The target is an AMP-binding enzyme C-terminal domain-containing protein from Pentapetalae, possibly a single domain of it: MMMCGSEKEVESVLYWNPAVNEAAVVAKPDKFYGVTPCAFVCLKSAGLDCSVPSEDIMEFCKERLPHFLAPKTVVFTEALPKTSTVQKFVLREIAMSVG

The starting binder is a nanobody (VHH) of 126 residues: QVQLVESGGGSVQAGGSLRLSCAASGNTSSIDFMGWFRQAPGKEREGVAALNTDDGSTYYADSVKGRFTVSLDNAKNTVYLQMNSLKPEDTALYYCAALVFKGYGGDGYDAYRMYWGQGTQVTVSA

In silico complex, binder last:
């Protein structure tokens, strides 16, 4: 089961990527794994839609995390709702609605 | 590739009602989720209400349950937020957001893009 500390571990790795401005990771329900990381990522490249391929971000994570912590879902966004535990609840609801 | 335009904001006295609209244009067929967020001065952007465009399931922040209703007009690709029993605490810039599926990655991950509107101001006076 993915714990709150695991979300922060994945977030920390994402912040090391030079293209990432902000990141928030939530647990997304998954039939095989129970939960998997879902990463909401805001890139430093202002105004760019998704110029950094998601493959580059995901490979960066796989090189730096245990394989089971690598996100199975990535959401690129221009603005990241800043999160207390309550605000991550909304991101978790969005994550539950996809896939 | 998706543009969102909010409308319907304005000033109202406490206890009043407003209806916000968010029209989506562009490549709207891949929208999986639409919702409303708000940001009050000096605060972080927070989720308000959202809806799954496939099955119509809705989600609400506790602070707005029973007062706000989100709905979708598929023919117009427009999501609405009916806001009743408004309180001064509801004063904020309200943003529409849409979650768009972009594709699968080579190692079995899903990629999405969240698009945002410019926001529409709601001001509730005591």
């Amino acid at each position: 089961m993915m714990m709150c500390g695991s979300e922060k571990e994945v977030e920390s790795v994402l912040y090391w990527n030079p293209a990432v401005n902000e990141a928030a990771v939530v647990a997304k329900p998954d039939k095989f794994y129970g939960v998997t990381p879902c990463a909401f990522v805001c890139l430093k490249s202002a105004g760019l839609d998704c110029s950094v391929p998601s493959e580059d971000i995901m490979e960066f994570c796989k090189e730096r995390l245990p394989h089971f912590l690598a996100p199975k879902t990535v959401v690129f966004t221009e603005a990241l709702p800043k999160t207390s535990t309550v605000q991550k609840f909304v991101l978790r609801e969005i994550a539950m609605s996809v896939g | 590739q998706v543009q969102l335009v909010e409308s319907g904001g304005g000033s109202v006295q406490a206890g009043g009602s407003l209806r916000l609209s968010c029209a989506a244009s562009g490549n709207t067929s891949s929208i999986d989720f639409m919702g409303w967020f708000r940001q009050a001065p000096g605060k972080e952007r927070e989720g308000v209400a959202a809806l799954n465009t496939d099955d119509g399931s809705t989600y609400y922040a506790d602070s707005v349950k029973g007062r706000f209703t989100v709905s979708l007009d598929n023919a117009k690709n427009t999501v609405y937020l009916q806001m009743n029993s408004l309180k001064p605490e509801d004063t904020a810039l309200y943003y529409c957001a849409a979650l768009v599926f972009k594709g699968y990655g080579g190692d079995g991950y899903d990629a999405y893009r969240m698009y945002w509107g410019q926001g529409t101001q709601v001001t509730v006076s005591a």

The site centres on a target strand running from Thr73 to Phe76. To one side lies a helix bearing Ser54, Glu55, Met58 and Lys62, and to the other a helix bearing Val90, Glu93, Ile94 and Ser97. The nanobody's CDR3 pairs its backbone with the strand and reaches toward both helices, while CDR1 and CDR2 meet the second helix and framework residues touch the loop around Pro81.

All structures and binding effects described here are computed predictions, not measurements. Numbering is sequential along each chain rather than by an antibody scheme. Each step makes one or more swaps in the running best, which at first is the starting binder.

Following p.Gly108Tyr, the binder is predicted to bind the target far more weakly. Gly108, in CDR3, only grazes the target's Lys72, and with tyrosine there the complex has no reliable pose. The loop may need glycine's small size or backbone freedom at this point. The swap is dropped.

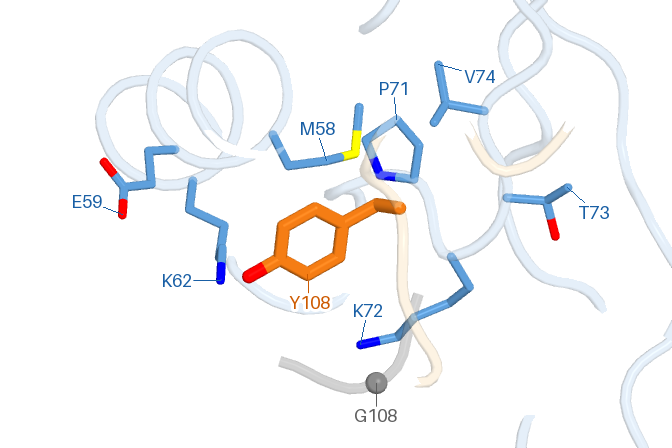
The p.Gly108Tyr variant is laid onto the earlier pose near target Met58, Lys62 and Lys72, with the old side chain gray, the new one orange and target residues blue. Throughout, dashed lines are the polar contacts of just the one model drawn; only those that persist from model to model count as bonds in the text.

When p.Gly106Glu is introduced, predicted binding is essentially unchanged. This CDR3 position hydrogen-bonds to the target's Glu55 through its backbone, and glutamate preserves that bond. The new side chain also rests against Glu55, but brings negative charges together, so packing and repulsion may cancel. Gly106 stays.

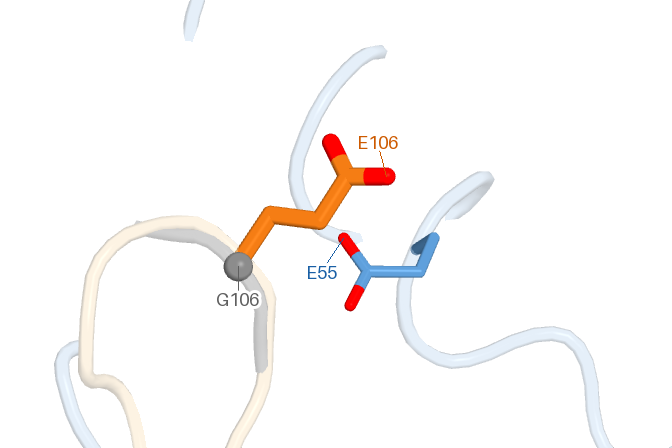
The swap p.Gly106Glu is shown beside target Glu55.

The predicted affinity for p.Asp107Asn is compromised. Asp107 of CDR3 lies against the target's Lys62 and forms a salt bridge with it. Asparagine has nearly the same shape but no charge, and the variant cannot be placed with confidence, which suggests that the charge helps to hold the loop. Aspartate is retained.

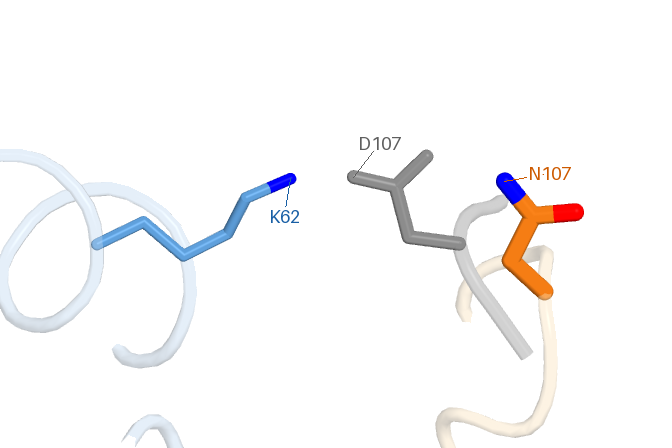
The swap p.Asp107Asn is shown with target Lys62.

Following p.Gly105Tyr/p.Asp110Phe, the binder is expected to bind less tightly. In CDR3, Gly105 merely brushes the target's Glu55, whereas Asp110 makes backbone-to-backbone hydrogen bonds with target Lys72 and Val74. No dependable pose emerges with the two aromatic rings in place. Either could disturb the loop's shape, and neither is carried forward.

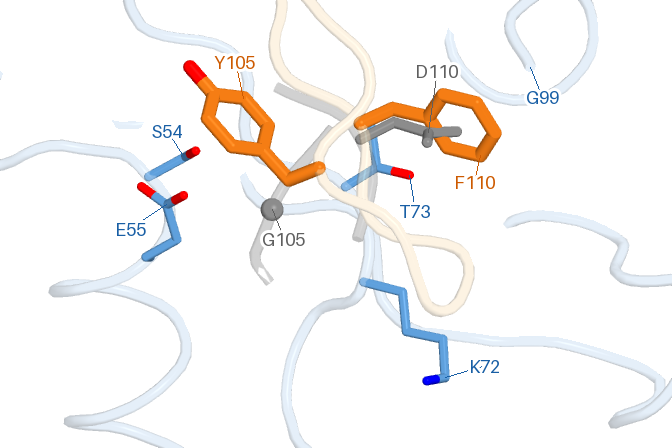
The swaps p.Gly105Tyr/p.Asp110Phe are shown near target Ser54, Glu55, Lys72 and Thr73.

With p.Asn52His/p.Met114Ser, modelled binding is much weaker. Asn52 in CDR2 had hydrogen-bonded to the backbone of target Ser97. Met114 in CDR3 had paired its backbone with target Phe76 and laid its side chain against Thr77 and Ile94. The variant's placement is uncertain, and the loss cannot be assigned to one swap. Both are discarded.

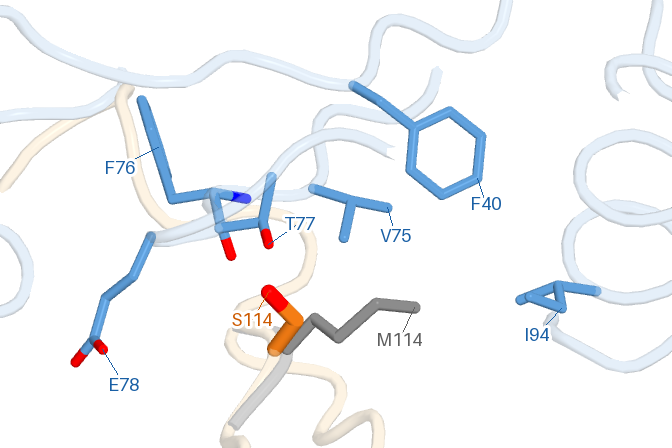
The p.Met114Ser swap is laid onto the earlier pose among target Phe40, Phe76, Thr77 and Ile94.

When p.Phe33Tyr/p.Tyr59Arg is introduced, predicted binding improves greatly. In CDR1, Tyr33 keeps phenylalanine's contacts with target Ile94 and Ser97 and extends to Val98. In CDR2, Tyr59 had leaned on target Glu93, while Arg59 lies along Met96 and Ser97. Framework residue Trp116 also gains contact with target Val90. The pair seems to fit this helix better, though this step alone cannot divide the credit. The variant becomes the running best.

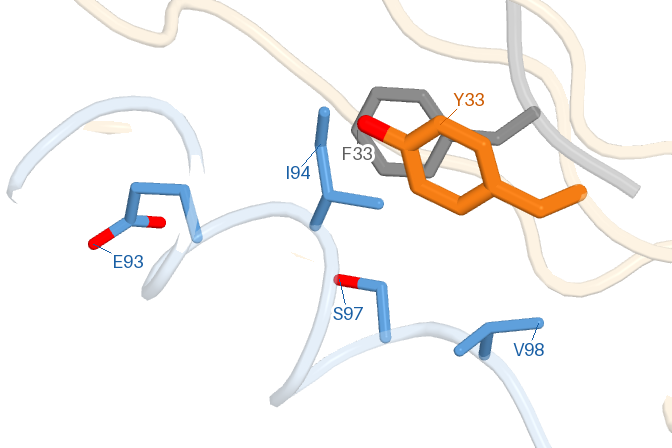
The swap p.Phe33Tyr is shown with target Glu93, Ile94, Ser97 and Val98.

For the reversal p.Arg59Tyr, predicted affinity is severely compromised. Arginine had rested on target Met96 and Ser97, and restoring tyrosine leaves no convincing pose. Arg59 therefore matters, at least alongside Tyr33. A flexible, positive side chain may suit a surface close to the acidic Glu93 better than a rigid ring does. Arg59 stays.

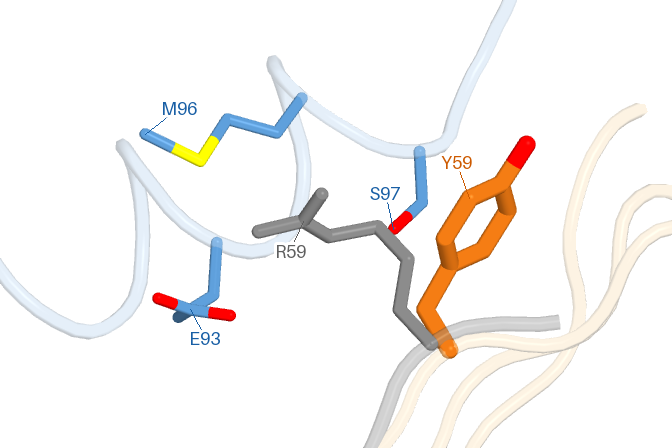
The p.Arg59Tyr variant is laid onto the earlier pose beside target Glu93, Met96 and Ser97.

Following p.Gly106Glu, now in the Tyr33 and Arg59 background, the binder is expected to bind less tightly. As before, glutamate keeps the backbone bond to target Glu55 and puts like charges side by side. This time, however, binder Tyr33 loses target Val98, and binder Asn52 loses its bond to the Ser97 backbone. The local contacts do not explain the different outcomes, but glutamate helps in neither setting. Glycine remains.

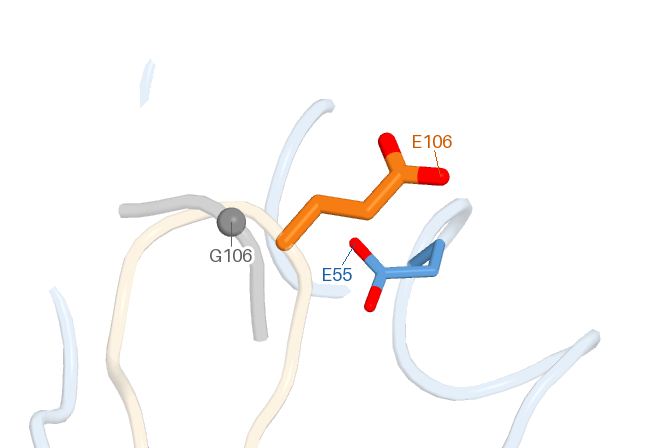
The swap p.Gly106Glu is shown next to target Glu55.

With p.Tyr109Asp, the binder is predicted to bind far more weakly. Tyr109 of CDR3 nestles among target Ser54, Glu55, Met58, Lys72 and Val74, hydrogen-bonding to both backbone and side chains of Ser54 and Glu55. The aspartate variant has no trustworthy pose. A short acid probably cannot fill this space, and it would put negative charge near Glu55. Tyrosine is kept.

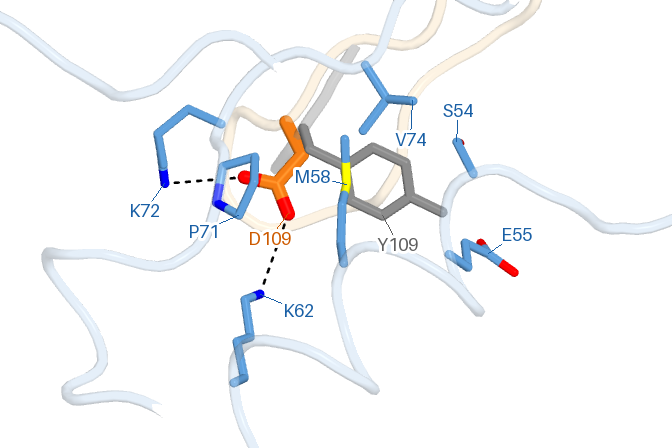
The swap p.Tyr109Asp is shown among target Ser54, Glu55, Met58, Lys72 and Val74.

When p.Met114Ala is introduced, computed binding stays about the same. Alanine gives up methionine's contacts with target Phe40 and Thr77 but keeps the backbone pairing with Phe76. Nearby, binder Trp116 gains hydrogen bonds to target Thr77 and Ala79 and contact with Ile94, perhaps compensating. The long side chain appears dispensable, but removing it brings no advantage, so Met114 stays.

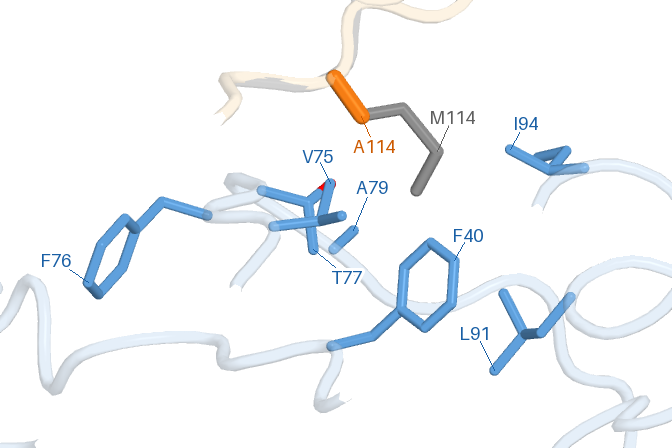
The swap p.Met114Ala is shown with target Phe40, Phe76, Thr77 and Ile94.

The predicted affinity for p.Arg113Leu is improved. Arg113 in CDR3 had touched target Phe76 and formed a salt bridge with Glu78. Leucine forfeits the bridge but settles against Leu48, Asp49, Val52 and Phe76, while binder Lys102 gains contacts with target Cys50 and Val52 and a hydrogen bond to Ser54. Covering this largely nonpolar patch is plausibly worth more than the ion pair. Leu113 joins the running best.

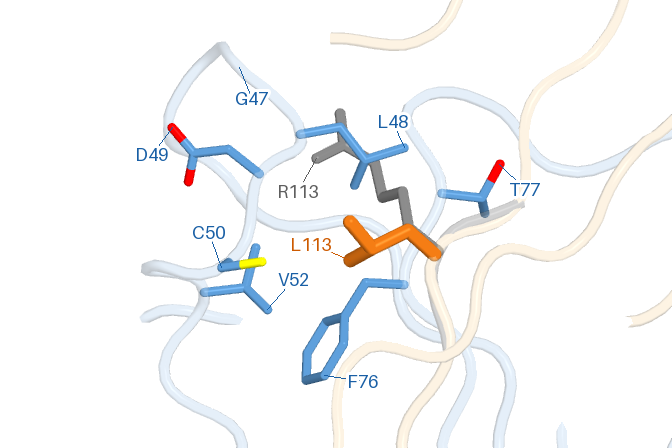
The swap p.Arg113Leu is shown with target Leu48, Asp49, Val52 and Phe76.

Following p.Tyr33Lys/p.Asp107Gln, the binder is expected to bind less tightly. Lys33 touches target Ser97 and bonds to its backbone, but abandons the ring's contacts with Ile94 and Val98. Gln107 avoids aspartate's closeness to the acidic target Glu59, yet exchanges the Lys62 salt bridge for a backbone hydrogen bond. Either loss could account for the decline, and neither swap is kept.

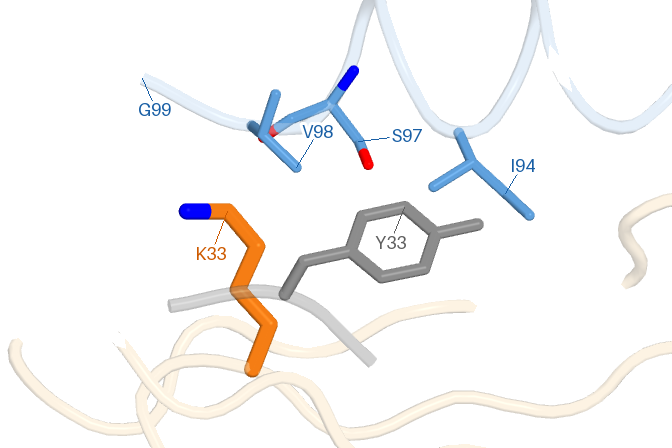
The swap p.Tyr33Lys is shown near target Ile94, Ser97 and Val98.

With p.Lys102Leu/p.Met114Asp, modelled binding is much weaker, and the pose becomes uncertain. Lys102 of CDR3 had touched target Cys50 and Val52 and hydrogen-bonded to Ser54 and the Cys50 backbone, bonds that a leucine side chain cannot make. Asp114 would bring charge to where methionine met target Phe40 and Thr77. Both are plausible liabilities, not separated here, and both are dropped.

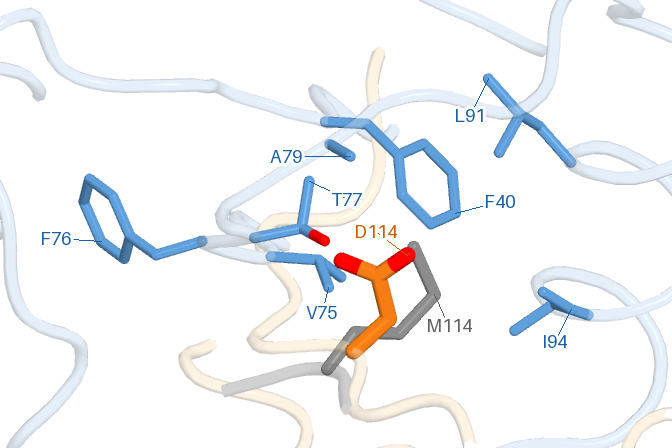
The p.Met114Asp swap is laid onto the earlier pose among target Phe40, Val75, Thr77 and Ile94.

When p.Tyr33Phe is introduced, predicted binding is greatly weakened. The ring still covers target Ile94 and Ser97 but no longer reaches Val98. Elsewhere, binder Asn52 and Tyr109 lose bonds to the backbones of target Gly99 and Ser54, respectively. The hydroxyl has no identified hydrogen bond to the target, so its role in this background may be to help seat the binder. Tyr33 stays.

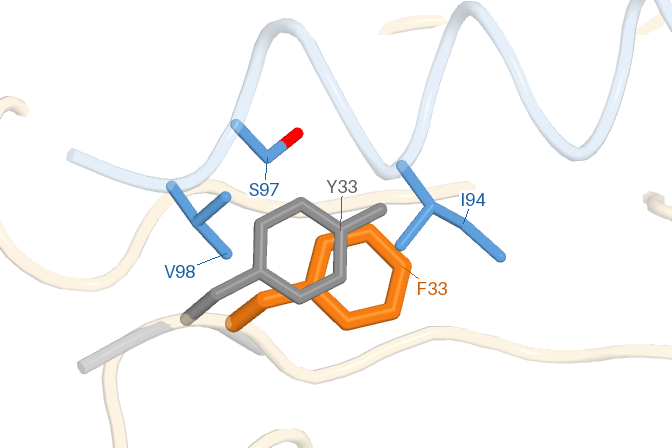
The swap p.Tyr33Phe is shown with target Ile94, Ser97 and Val98.

For p.Leu99Pro, predicted affinity is improved. At the base of CDR3, proline keeps leucine's contacts with target Ile94 and Val98 but releases Val75, and the pose shifts. Binder Tyr33 trades target Val98 for Glu93, while framework residues Phe37 and Glu44 gain contact with target Pro81 and Lys82. Proline restricts the backbone and may steady the loop in a favorable orientation. It enters the running best.

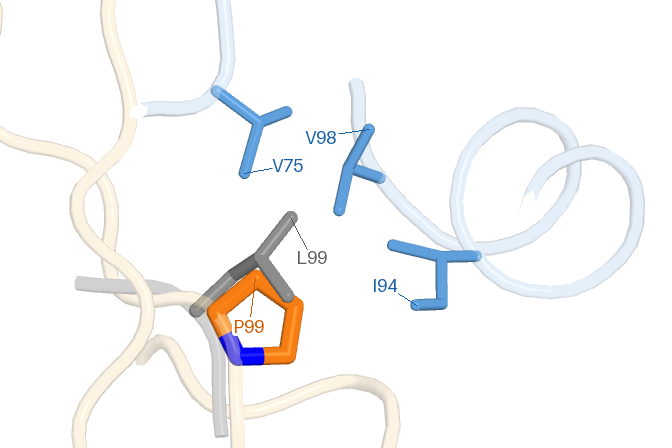
The swap p.Leu99Pro is shown with target Val75, Ile94 and Val98.

Following p.Tyr33Phe in the Pro99 background, the binder is expected to bind about as tightly as the running best. Both rings lie against target Glu93, Ile94 and Ser97. Tyrosine no longer reaches Val98 in this pose, which may be why removing its hydroxyl now costs so little. With nothing gained, Tyr33 is retained.

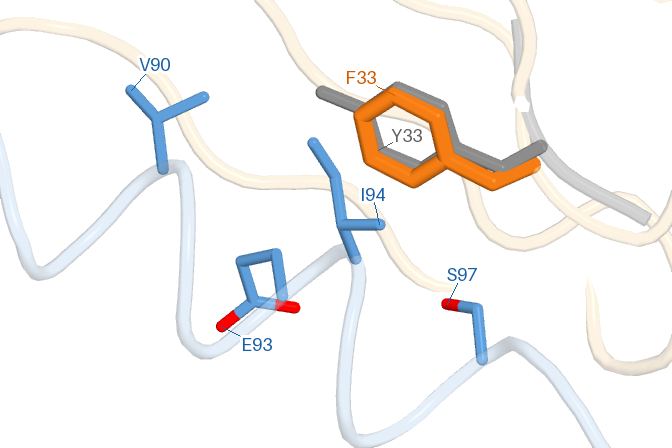
The swap p.Tyr33Phe is shown with target Val90, Glu93, Ile94 and Ser97.

With p.Met114Val, the binder is predicted to bind about as strongly as before. Valine loses methionine's contacts with target Val75 and Ile94, but still touches Thr77 and pairs its backbone with Phe76. As with alanine, the backbone seems to do the essential work. Methionine remains.

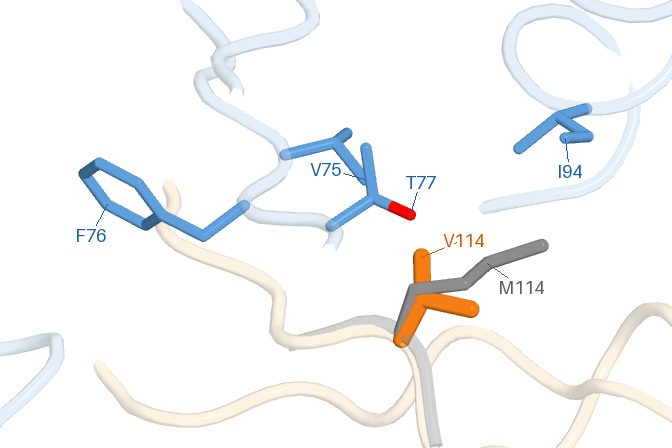
The swap p.Met114Val is shown with target Val75, Phe76, Thr77 and Ile94.

When p.Tyr33Lys/p.Arg59Ala is introduced, computed binding is greatly weakened. Lys33 contacts and hydrogen-bonds to target Ser97, but loses Glu93 and Ile94. Arg59, which in this pose forms a salt bridge with target Glu93, gives way to an alanine that touches only Phe89. The pair removes much of the hold on this helix, although each swap's share is unknown. Neither is adopted.

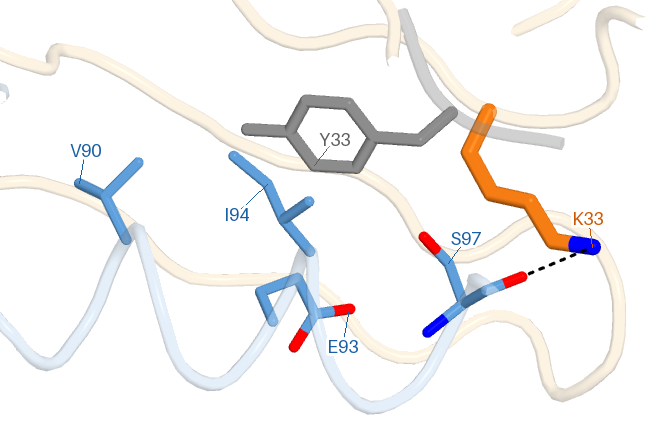
The swap p.Tyr33Lys is shown near target Val90, Glu93, Ile94 and Ser97.

The best design overall carries p.Phe33Tyr/p.Tyr59Arg/p.Leu99Pro/p.Arg113Leu. It has a confidently modelled interface and is predicted to bind far better than the starting binder.

Its sequence is: QVQLVESGGGSVQAGGSLRLSCAASGNTSSIDYMGWFRQAPGKEREGVAALNTDDGSTRYADSVKGRFTVSLDNAKNTVYLQMNSLKPEDTALYYCAAPVFKGYGGDGYDAYLMYWGQGTQVTVSA

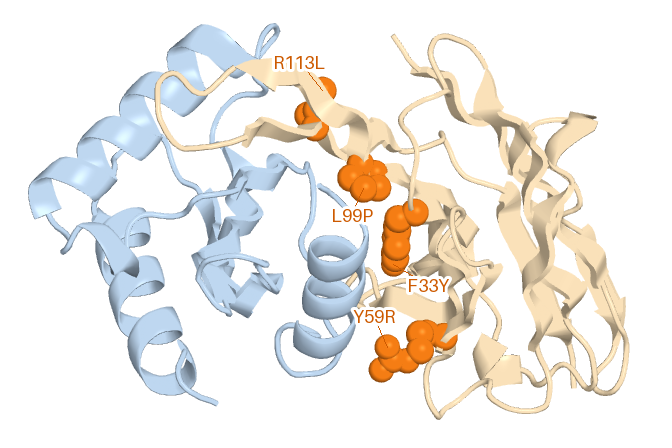
The whole final complex is shown with the target pale blue, the binder pale orange and the side chains that differ from the start as orange spheres.

The predictions favor a binder whose CDR3 pairs with the target's strand, using the backbones of positions 110, 112 and 114 against Lys72, Val74 and Phe76. Along this stretch they favor tyrosine at 109, between the strand and the Ser54 helix, and leucine over arginine at 113, against Phe76. Binder Tyr112, never varied, covers target Thr73, Val75 and Val98. Position 114 accepts methionine, alanine or valine, while serine and aspartate fare badly there, though only tested in paired swaps.

On the Glu93 helix, the predictions favor an aromatic ring at binder position 33 over Ile94 and Ser97, with tyrosine the safer choice across poses. They also favor arginine at 59, near Glu93, and proline at 99, against Ile94 and Val98. Aspartate is preferred to asparagine at 107, near target Lys62, even though the final model shows only a backbone bond there.

The changes to avoid, on these predictions, are a bulky ring at Gly108, an acid at 106 or 109 near the target's Glu55, and probably the loss of the ring at 33. Because one swap can be neutral in one background and costly in another, each preference is best rechecked after other changes are adopted.